# Binder design review: methylated-DNA--[protein]-cysteine S-methyltransferase

The target was methylated-DNA--[protein]-cysteine S-methyltransferase from Pseudomonadota, or possibly one domain of it.

Target sequence: MNHALEIITILGPIVIKSDGYAITSLNFGQIRSKTPQKTLPVLNEASKQLYSYFKNISFKFTVPINPSGTDFQLNVWNYLSNIPYGETKTYGAIANILNTSPRAIGAACSRNPILIVIPCHRVLGSNGNLGGFSGGSGINTKICLLKHENANQNLYLKQKS

Starting minibinder: MEVILTEKQAKKFQREADVKVLLAQQTEDGKIVLFVNEPNDDEKAKEYRKYVEGKAEEYRKQD

The two are predicted to dock like this:
Amino acid sequence: MNHALEIITILGPIVIKSDGYAITSLNFGQIRSKTPQKTLPVLNEASKQLYSYFKNISFKFTVPINPSGTDFQLNVWNYLSNIPYGETKTYGAIANILNTSPRAIGAACSRNPILIVIPCHRVLGSNGNLGGFSGGSGINTKICLLKHENANQNLYLKQKS
Amino acid sequence: MEVILTEKQAKKFQREADVKVLLAQQTEDGKIVLFVNEPNDDEKAKEYRKYVEGKAEEYRKQD
């Protein structure tokens, strides 16, 4: 049974889904159902942690997650979850650590089912290249998340030039 | 802090009250929970929460 919660954030509407115990998806969008969605404690906890994320100058998510994916994707997403708030890694650096290619890391990031909580926005290209972002307003949403975290200030200089 | 209002009240509150709303969600009974930003300093936060509750009550009475 899938449960969902729509929330309106400073980055736009977000839908959070759960399998009953853990978060399975967090994506930008709206619920189109005309019936109110049944809320769950884990969905309300995710909402409270998102509030804390946007309110505080640092935050670590502790809500349980259960993303679906290949063993490789799960390995990548687990590594991403350990990149601290306000820090970034490059696709190449992660690829070296996980013994794969930067292209494979980028593909796994683009398939991240739980945006923000699994912090794919903290993964960048080399030399100030932002890479992509598969949700919200795309790269603009990634920039907003990085700005909120006060991460990698040099990105502003690259984007303006 | 959380402020619970009807949909109409929440729209007006967000537009007119001098507060920053970080996140909003609908309750099961159709009201809106607004998650309002607050200062990190404990004494300033206490005073700010009084202000926000007073404003919320103003908008509840306008219906």
């Amino acid at each position: 049974m899938n449960h969902a919660l729509e929330i309106i954030t400073i980055l736009g509407p977000i839908v959070i889904k759960s399998d009953g115990y853990a978060i399975t998806s967090l994506n930008f969008g709206q619920i189109r159902s005309k019936t109110p969605q049944k809320t769950l404690p884990v969905l309300n906890e995710a909402s409270k942690q998102l509030y804390s994320y946007f309110k505080n100058i640092s935050f670590k998510f502790t809500v349980p997650i259960n993303p679906s994916g290949t063993d490789f994707q799960l390995n990548v997403w687990n590594y991403l979850s350990n990149i601290p708030y306000g820090e970034t890694k490059t696709y190449g650096a992660i690829a070296n650590i996980l013994n794969t290619s930067p292209r494979a890391i980028g593909a796994a990031c683009s398939r991240n089912p739980i945006l923000i909580v699994i912090p794919c926005h903290r993964v960048l290209g080399s030399n100030g290249n932002l890479g992509g972002f598969s949700g919200g307003s795309g790269i603009n949403t990634k920039i907003c998340l990085l700005k909120h975290e006060n991460a990698n200030q040099n990105l502003y200089l690259k984007q303006k030039s | 802090m959380e402020v619970i209002l009807t949909e109409k009240q929440a729209k007006k509150f967000q537009r007119e009250a001098d507060v920053k709303v970080l996140l909003a969600q609908q309750t099961e009974d159709g009201k809106i929970v607004l998650f309002v930003n607050e200062p990190n300093d404990d004494e300033k936060a206490k005073e700010y929460r009084k202000y926000v509750e007073g404003k919320a009550e103003e908008y509840r009475k306008q219906d």

All structures and binding effects described here came from computation, not measurement.

## 1. N40Q

The binder's loop residue Asn40 hydrogen-bonded to target Lys55. In the model, N40Q appeared to leave the binder better at binding, and this candidate became the working design. Gln40 bonded to the backbone of that lysine, and binder Leu22 gained packing against target Ile10. The extra methylene probably helped the amide reach the backbone.

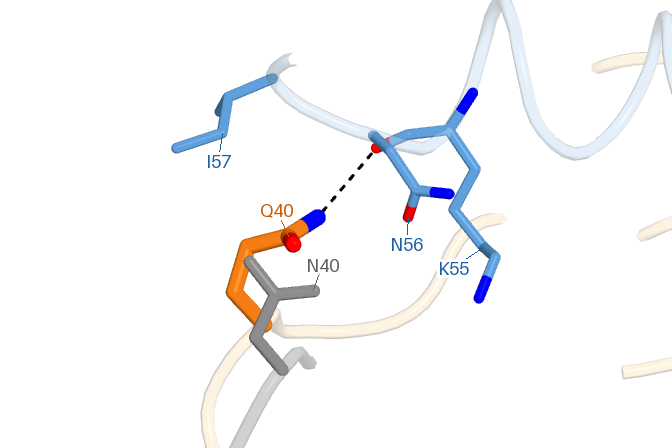
N40Q beside target Lys55, Asn56 and Ile57, with the old side chain gray, the new one orange and the target's residues blue. Here and below, any dashes link polar atoms that lie close in one sampled model; a bond that most other predictions lack is treated as absent in the text.

## 2. M1I and E28N

Binder Met1, in the first strand, made a backbone hydrogen bond to target Tyr51, while loop residue Glu28 rested against target Thr39. Together, the replacements reduced predicted binding and were dropped. Ile1 kept its bond and Asn28 formed one to the threonine's backbone, so the contacts did not explain the decline.

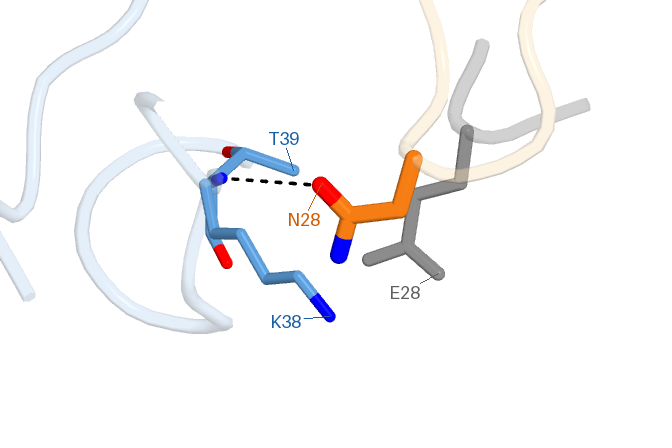
E28N with target Lys38 and Thr39.

## 3. V36L and E38R

The backbone of binder Val36, in the third strand, bonded to target Tyr51. Loop residue Glu38 only grazed that tyrosine and target Lys55. The pair rendered the binder far less potent in the prediction, with no reliable placement on the target. Arginine may have repelled the lysine, or leucine may have suited the strand less than β-branched valine.

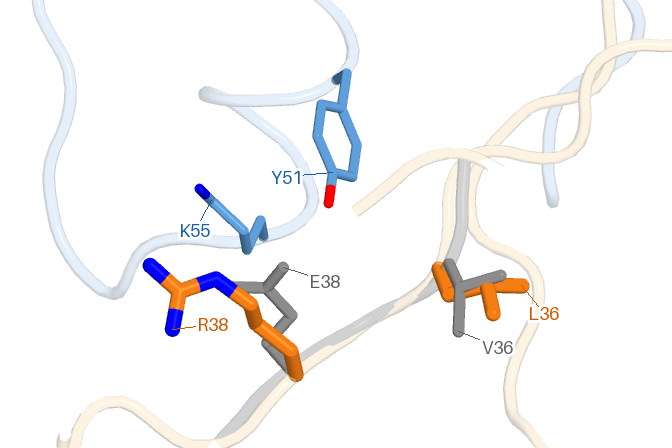
V36L and E38R near target Tyr51 and Lys55.

## 4. M1I and A24G

Binder Met1 bonded through its backbone to target Tyr51, and Ala24, in the second strand, paired backbone to backbone with target Ile8. The modelled candidate appeared much worse at binding, and its position became uncertain. M1I had retained a binding pose in candidate 2, which cast suspicion on glycine, whose flexibility could have loosened the paired strand.

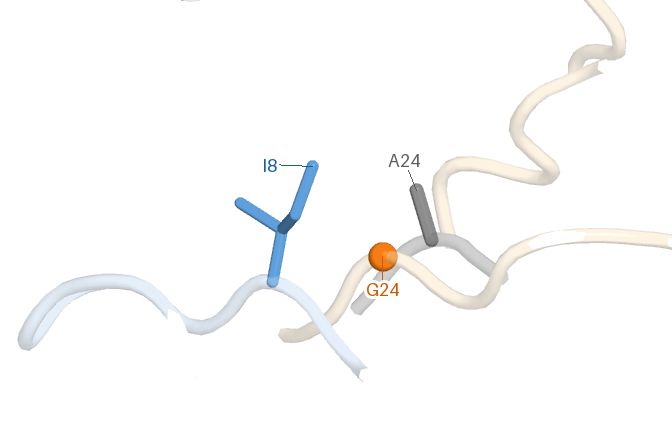
A24G opposite target Ile8.

## 5. L23A and E38Q

In the binder's second strand, Leu23 nestled against target Ile7, Thr9, Leu50 and Tyr51. Binder Glu38 brushed target Tyr51 and Lys55. This variant sharply reduced predicted binding and gave no dependable complex. Alanine probably left a hydrophobic hollow unfilled, although the lost charge at position 38 could also have mattered.

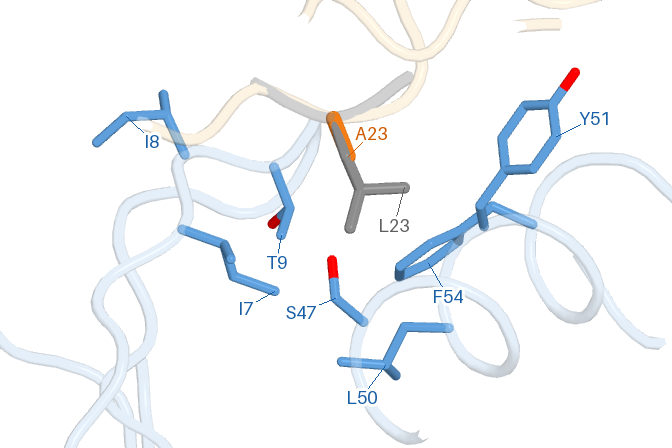
L23A, overlaid on the earlier pose, among target Ile7, Thr9, Leu50 and Tyr51.

## 6. A24N

Binder Ala24 paired with the backbone of target Ile8. A24N made the binder far less potent in the model, which no longer settled on a pose. Asparagine is larger and a poor strand former, and either property could have disturbed the pairing.

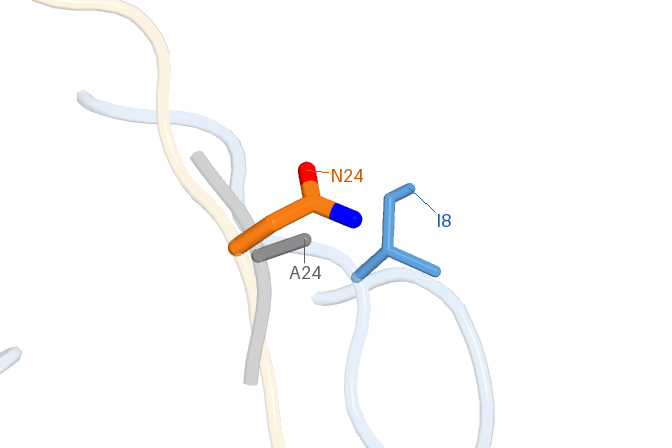
A24N beside target Ile8.

## 7. L23Y and N37W

Binder Leu23 filled the space between target Ile7, Thr9, Leu50 and Tyr51, while loop residue Asn37 hardly reached target Lys55. In the model, the two aromatic replacements left the binder much worse at binding. No trustworthy arrangement emerged. Tyrosine may have overfilled the leucine's site, but its effect could not be separated from tryptophan's.

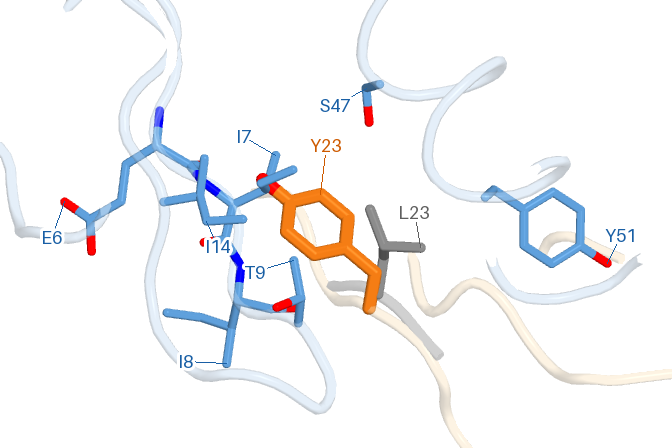
L23Y, superimposed on the earlier pose, near target Ile7, Thr9 and Tyr51.

## 8. A24S and K55L

Binder Ala24 paired with target Ile8, whereas the binder's own Lys55, in its second helix, had no persistent target contact. This variant improved predicted binding and became the working design, with Gln40 carried along. Ser24 preserved the backbone pairing, and Leu55 still made no lasting contact. The interface offered no explanation, and neither replacement could be credited alone.

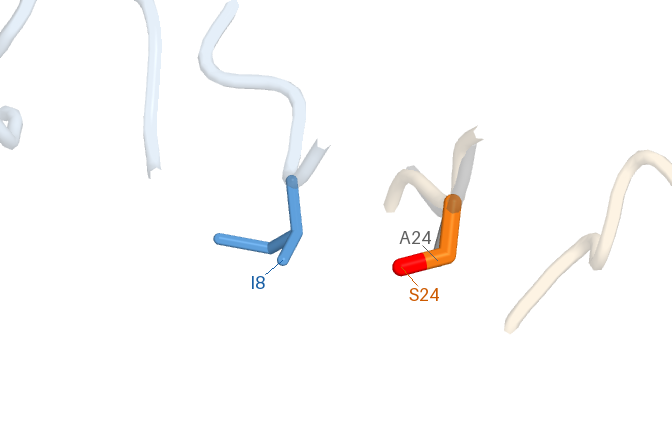
A24S across from target Ile8.

## 9. Q25W

Binder Gln25, in the second strand, lay against target Leu5 and Ile7 and hydrogen-bonded to target Ser47. Q25W rendered the binder less potent in the prediction and was not kept. Trp25 retained the packing and reached target Thr39, but lost the serine bond. Binder Glu28 moved from Thr39 to target Lys38, and binder Phe35 picked up target Lys48. The added packing apparently did not repay the lost polar contact.

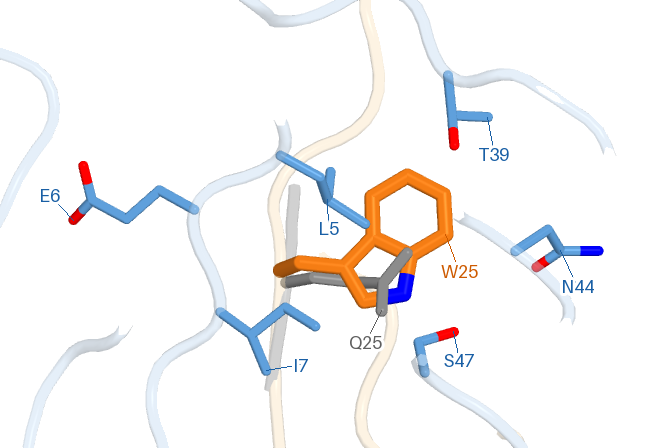
Q25W with target Leu5, Ile7, Thr39 and Ser47.

## 10. F35E and Q40R

Binder Phe35, in the third strand, leaned on target Tyr51. Binder Gln40 bonded to the backbone of target Lys55 and packed against target Ile57. In the model, this candidate appeared far worse at binding and could not be placed reliably. Glutamate removed an aromatic partner for the tyrosine, and arginine brought positive charge near the lysine. Either could have been responsible.

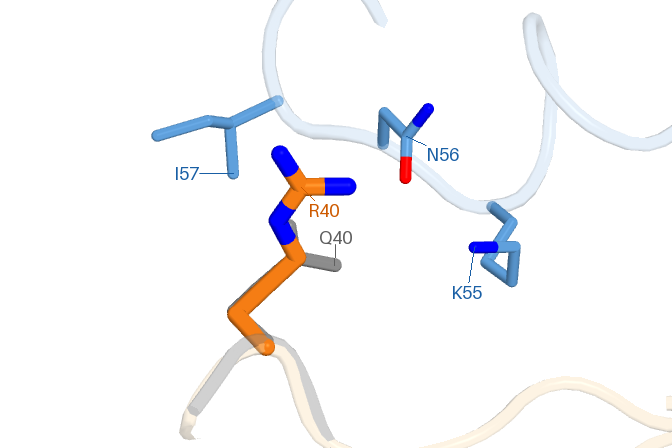
Q40R, laid over the earlier pose, beside target Lys55, Asn56 and Ile57.

## 11. E28N

The binder's Glu28 rested on target Thr39. E28N did essentially nothing to predicted binding, so the working design stood. Asn28 packed against target Lys38 and bonded to the threonine's backbone, apparently an even trade. This suggested that M1I had caused the decline in candidate 2, though that test used an earlier design.

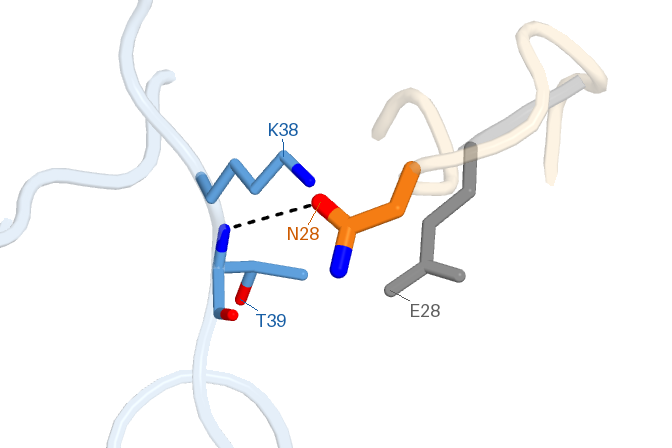
E28N next to target Lys38 and Thr39.

## 12. E28R

This replacement also concerned binder Glu28 and its contact with target Thr39. E28R rendered the binder much less potent in the model. Arg28 held no steady contact with the target. Since neutral asparagine had been tolerated, the likely problem was arginine's length or its positive charge near target Lys38, rather than the missing acid.

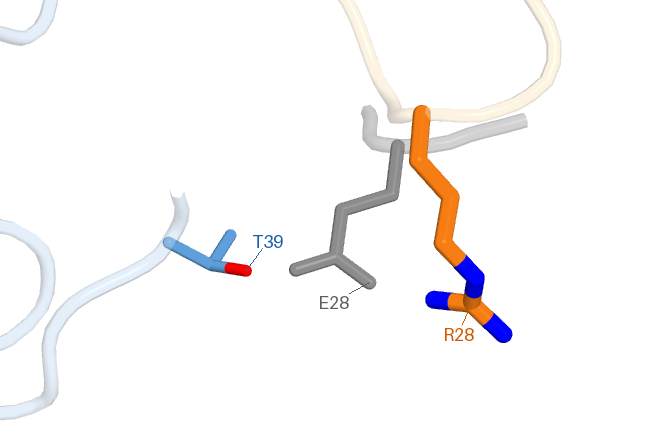
E28R with target Thr39.

## 13. L22Y

Binder Leu22, in the second strand, paired with the backbone of target Ile10 and packed against target Tyr51, Phe54 and Lys55. In the model, L22Y left the binder far worse at binding, without a convincing pose. The rigid ring and its hydroxyl probably fitted this helix surface less well than leucine did.

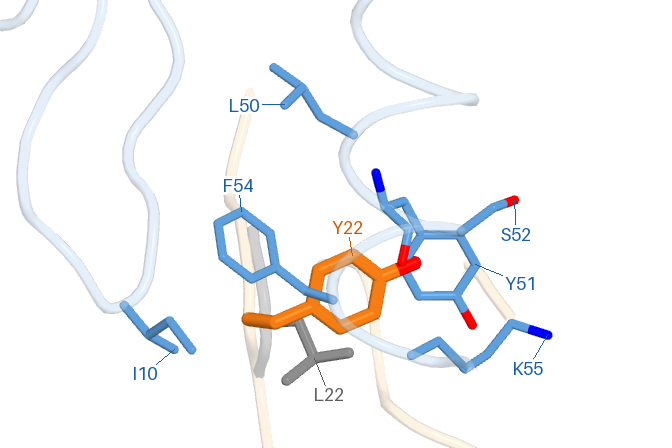
L22Y, placed on the earlier pose, among target Ile10, Tyr51, Phe54 and Lys55.

## 14. L22Y and V36M

Binder Leu22 bridged target Ile10 and the helix residues Tyr51, Phe54 and Lys55, while binder Val36 made its backbone bond to Tyr51. The combination greatly reduced predicted binding. Both new residues kept the old contacts, but binder Gln40 lost its bond to the backbone of target Lys55. Methionine thus failed to rescue the tyrosine, and touching the same partners apparently did not guarantee an equally good fit.

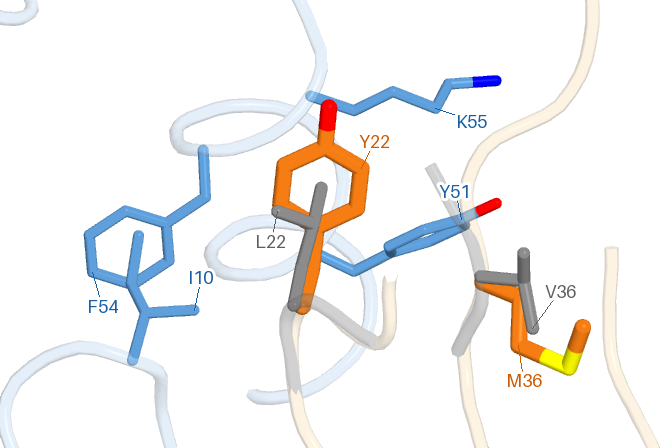
L22Y and V36M with target Ile10, Tyr51, Phe54 and Lys55.

## 15. Q25R and E38D

Binder Gln25 touched target Leu5 and Ile7 and bonded to Ser47, and binder Glu38 packed against target Lys55. The pair made the binder less potent in the prediction and was set aside. Arg25 kept only Leu5, while Asp38 gained a hydrogen bond to target Tyr51 and a salt bridge with Lys55. Binder Leu23 also reached target Phe54, and binder Glu28 and Gln40 bonded to target Thr39 and Asn56, respectively. The losses at position 25 may have outweighed these gains, but neither replacement was tested alone.

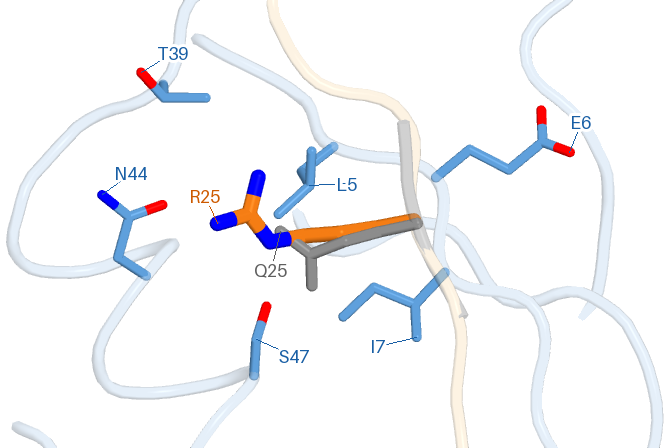
Q25R near target Leu5, Ile7 and Ser47.

## 16. N37F

The binder's loop residue Asn37 made only glancing contact with target Lys55. In the model, N37F appeared to leave the binder worse at binding. Phe37 packed against the lysine, and binder Glu28 gained hydrogen bonds to target Thr39, so lost contacts were not the explanation. Asparagine may simply have suited the loop's shape better.

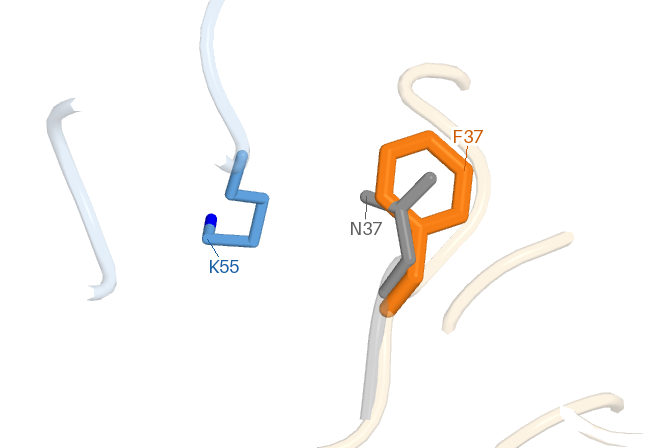
N37F beside target Lys55.

## 17. S24L and Q25P

Binder Ser24 paired with target Ile8, and its neighbor Gln25 engaged target Leu5, Ile7 and Ser47. This variant cut predicted binding severely and left the complex poorly defined. Proline lacks a backbone NH and tends to break strands, while leucine added bulk where only small residues had been tolerated. Either could have undone the pairing.

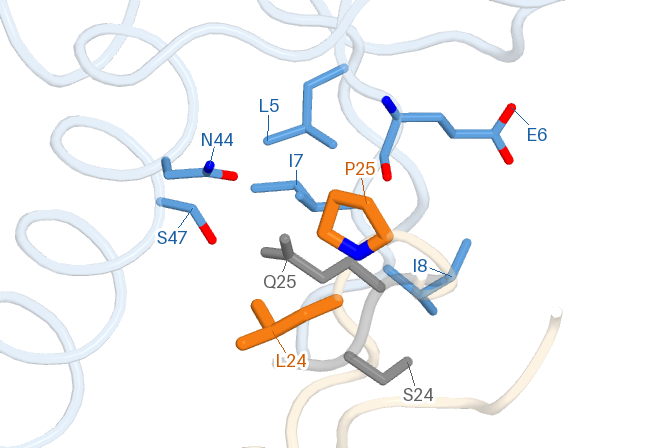
S24L and Q25P, overlaid on the earlier pose, with target Leu5, Ile7, Ile8 and Ser47.

## 18. E38N

Binder Glu38 lay against target Lys55. E38N rendered the binder far less potent in the prediction. Asn38 hydrogen-bonded to the lysine, and binder Glu28 gained a bond to target Thr39. These additions apparently could not replace glutamate's negative charge or its longer reach.

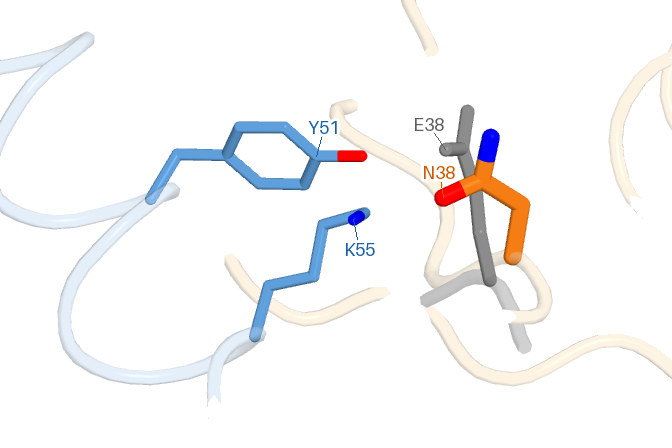
E38N near target Tyr51 and Lys55.

## 19. S24P and E28Q

Binder Ser24 made backbone hydrogen bonding contact with target Ile8, and binder Glu28 touched target Thr39. In the model, the replacements left the binder much worse at binding, with no credible pose. Proline was the likelier cause, since it cannot donate a backbone hydrogen bond and position 28 had already accepted an amide, although it was not tested alone.

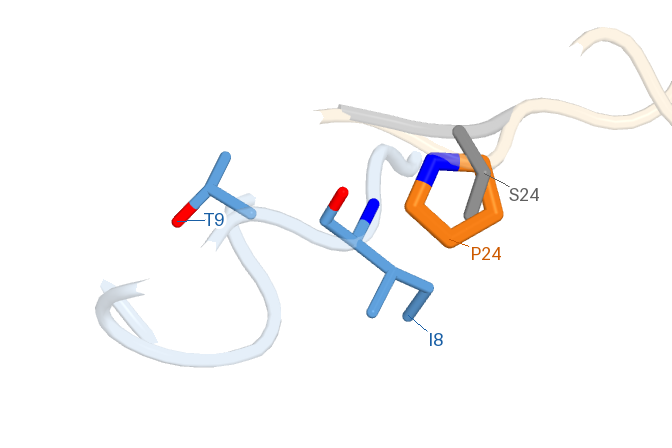
S24P, superimposed on the earlier pose, beside target Ile8 and Thr9.

## The final design and what the target favored

Candidate 8, carrying N40Q, A24S and K55L, was the best overall. It was predicted to bind far better than the starting design, with a confidently modelled interface.

Final sequence: MEVILTEKQAKKFQREADVKVLLSQQTEDGKIVLFVNEPQDDEKAKEYRKYVEGLAEEYRKQD

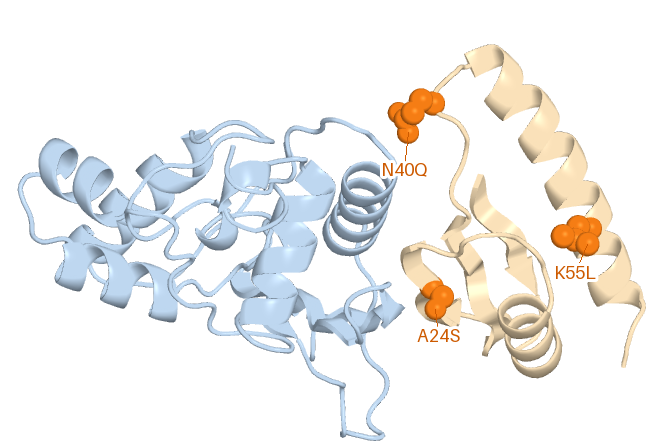
The final complex, with the target pale blue, the binder pale orange and the side chains that differ from the start as orange spheres.

The predictions favored a binder strand that paired with target Ile8 and Ile10 through positions 24 and 22 while packing against the neighboring helix. Leucine suited position 22, against target Tyr51, Phe54 and Lys55, and position 23, against target Ile7, Thr9, Leu50 and Tyr51. Position 24 accepted alanine or serine. Glutamine at 25 combined packing on target Leu5 and Ile7 with a hydrogen bond to Ser47. Target Tyr51 was further held by binder Phe35 and the backbones of binder Met1 and Val36.

In the binder's loops, the predictions favored glutamate at 38 beside target Lys55, glutamine at 40 to reach that lysine's backbone, and glutamate or asparagine at 28. Leu55 was retained in the binder without a demonstrated role of its own.

Single replacements argued against aromatics at binder positions 22, 25 and 37, asparagine at 24 or 38, and arginine at 28. Paired replacements argued less firmly against resizing Leu23, putting glycine, proline or leucine at 24, putting proline at 25, and adding arginine at 25, 38 or 40. Extra contacts often accompanied weaker predicted binding, so the results favored preserving the strand pairing and the close fit around it over adding bulk.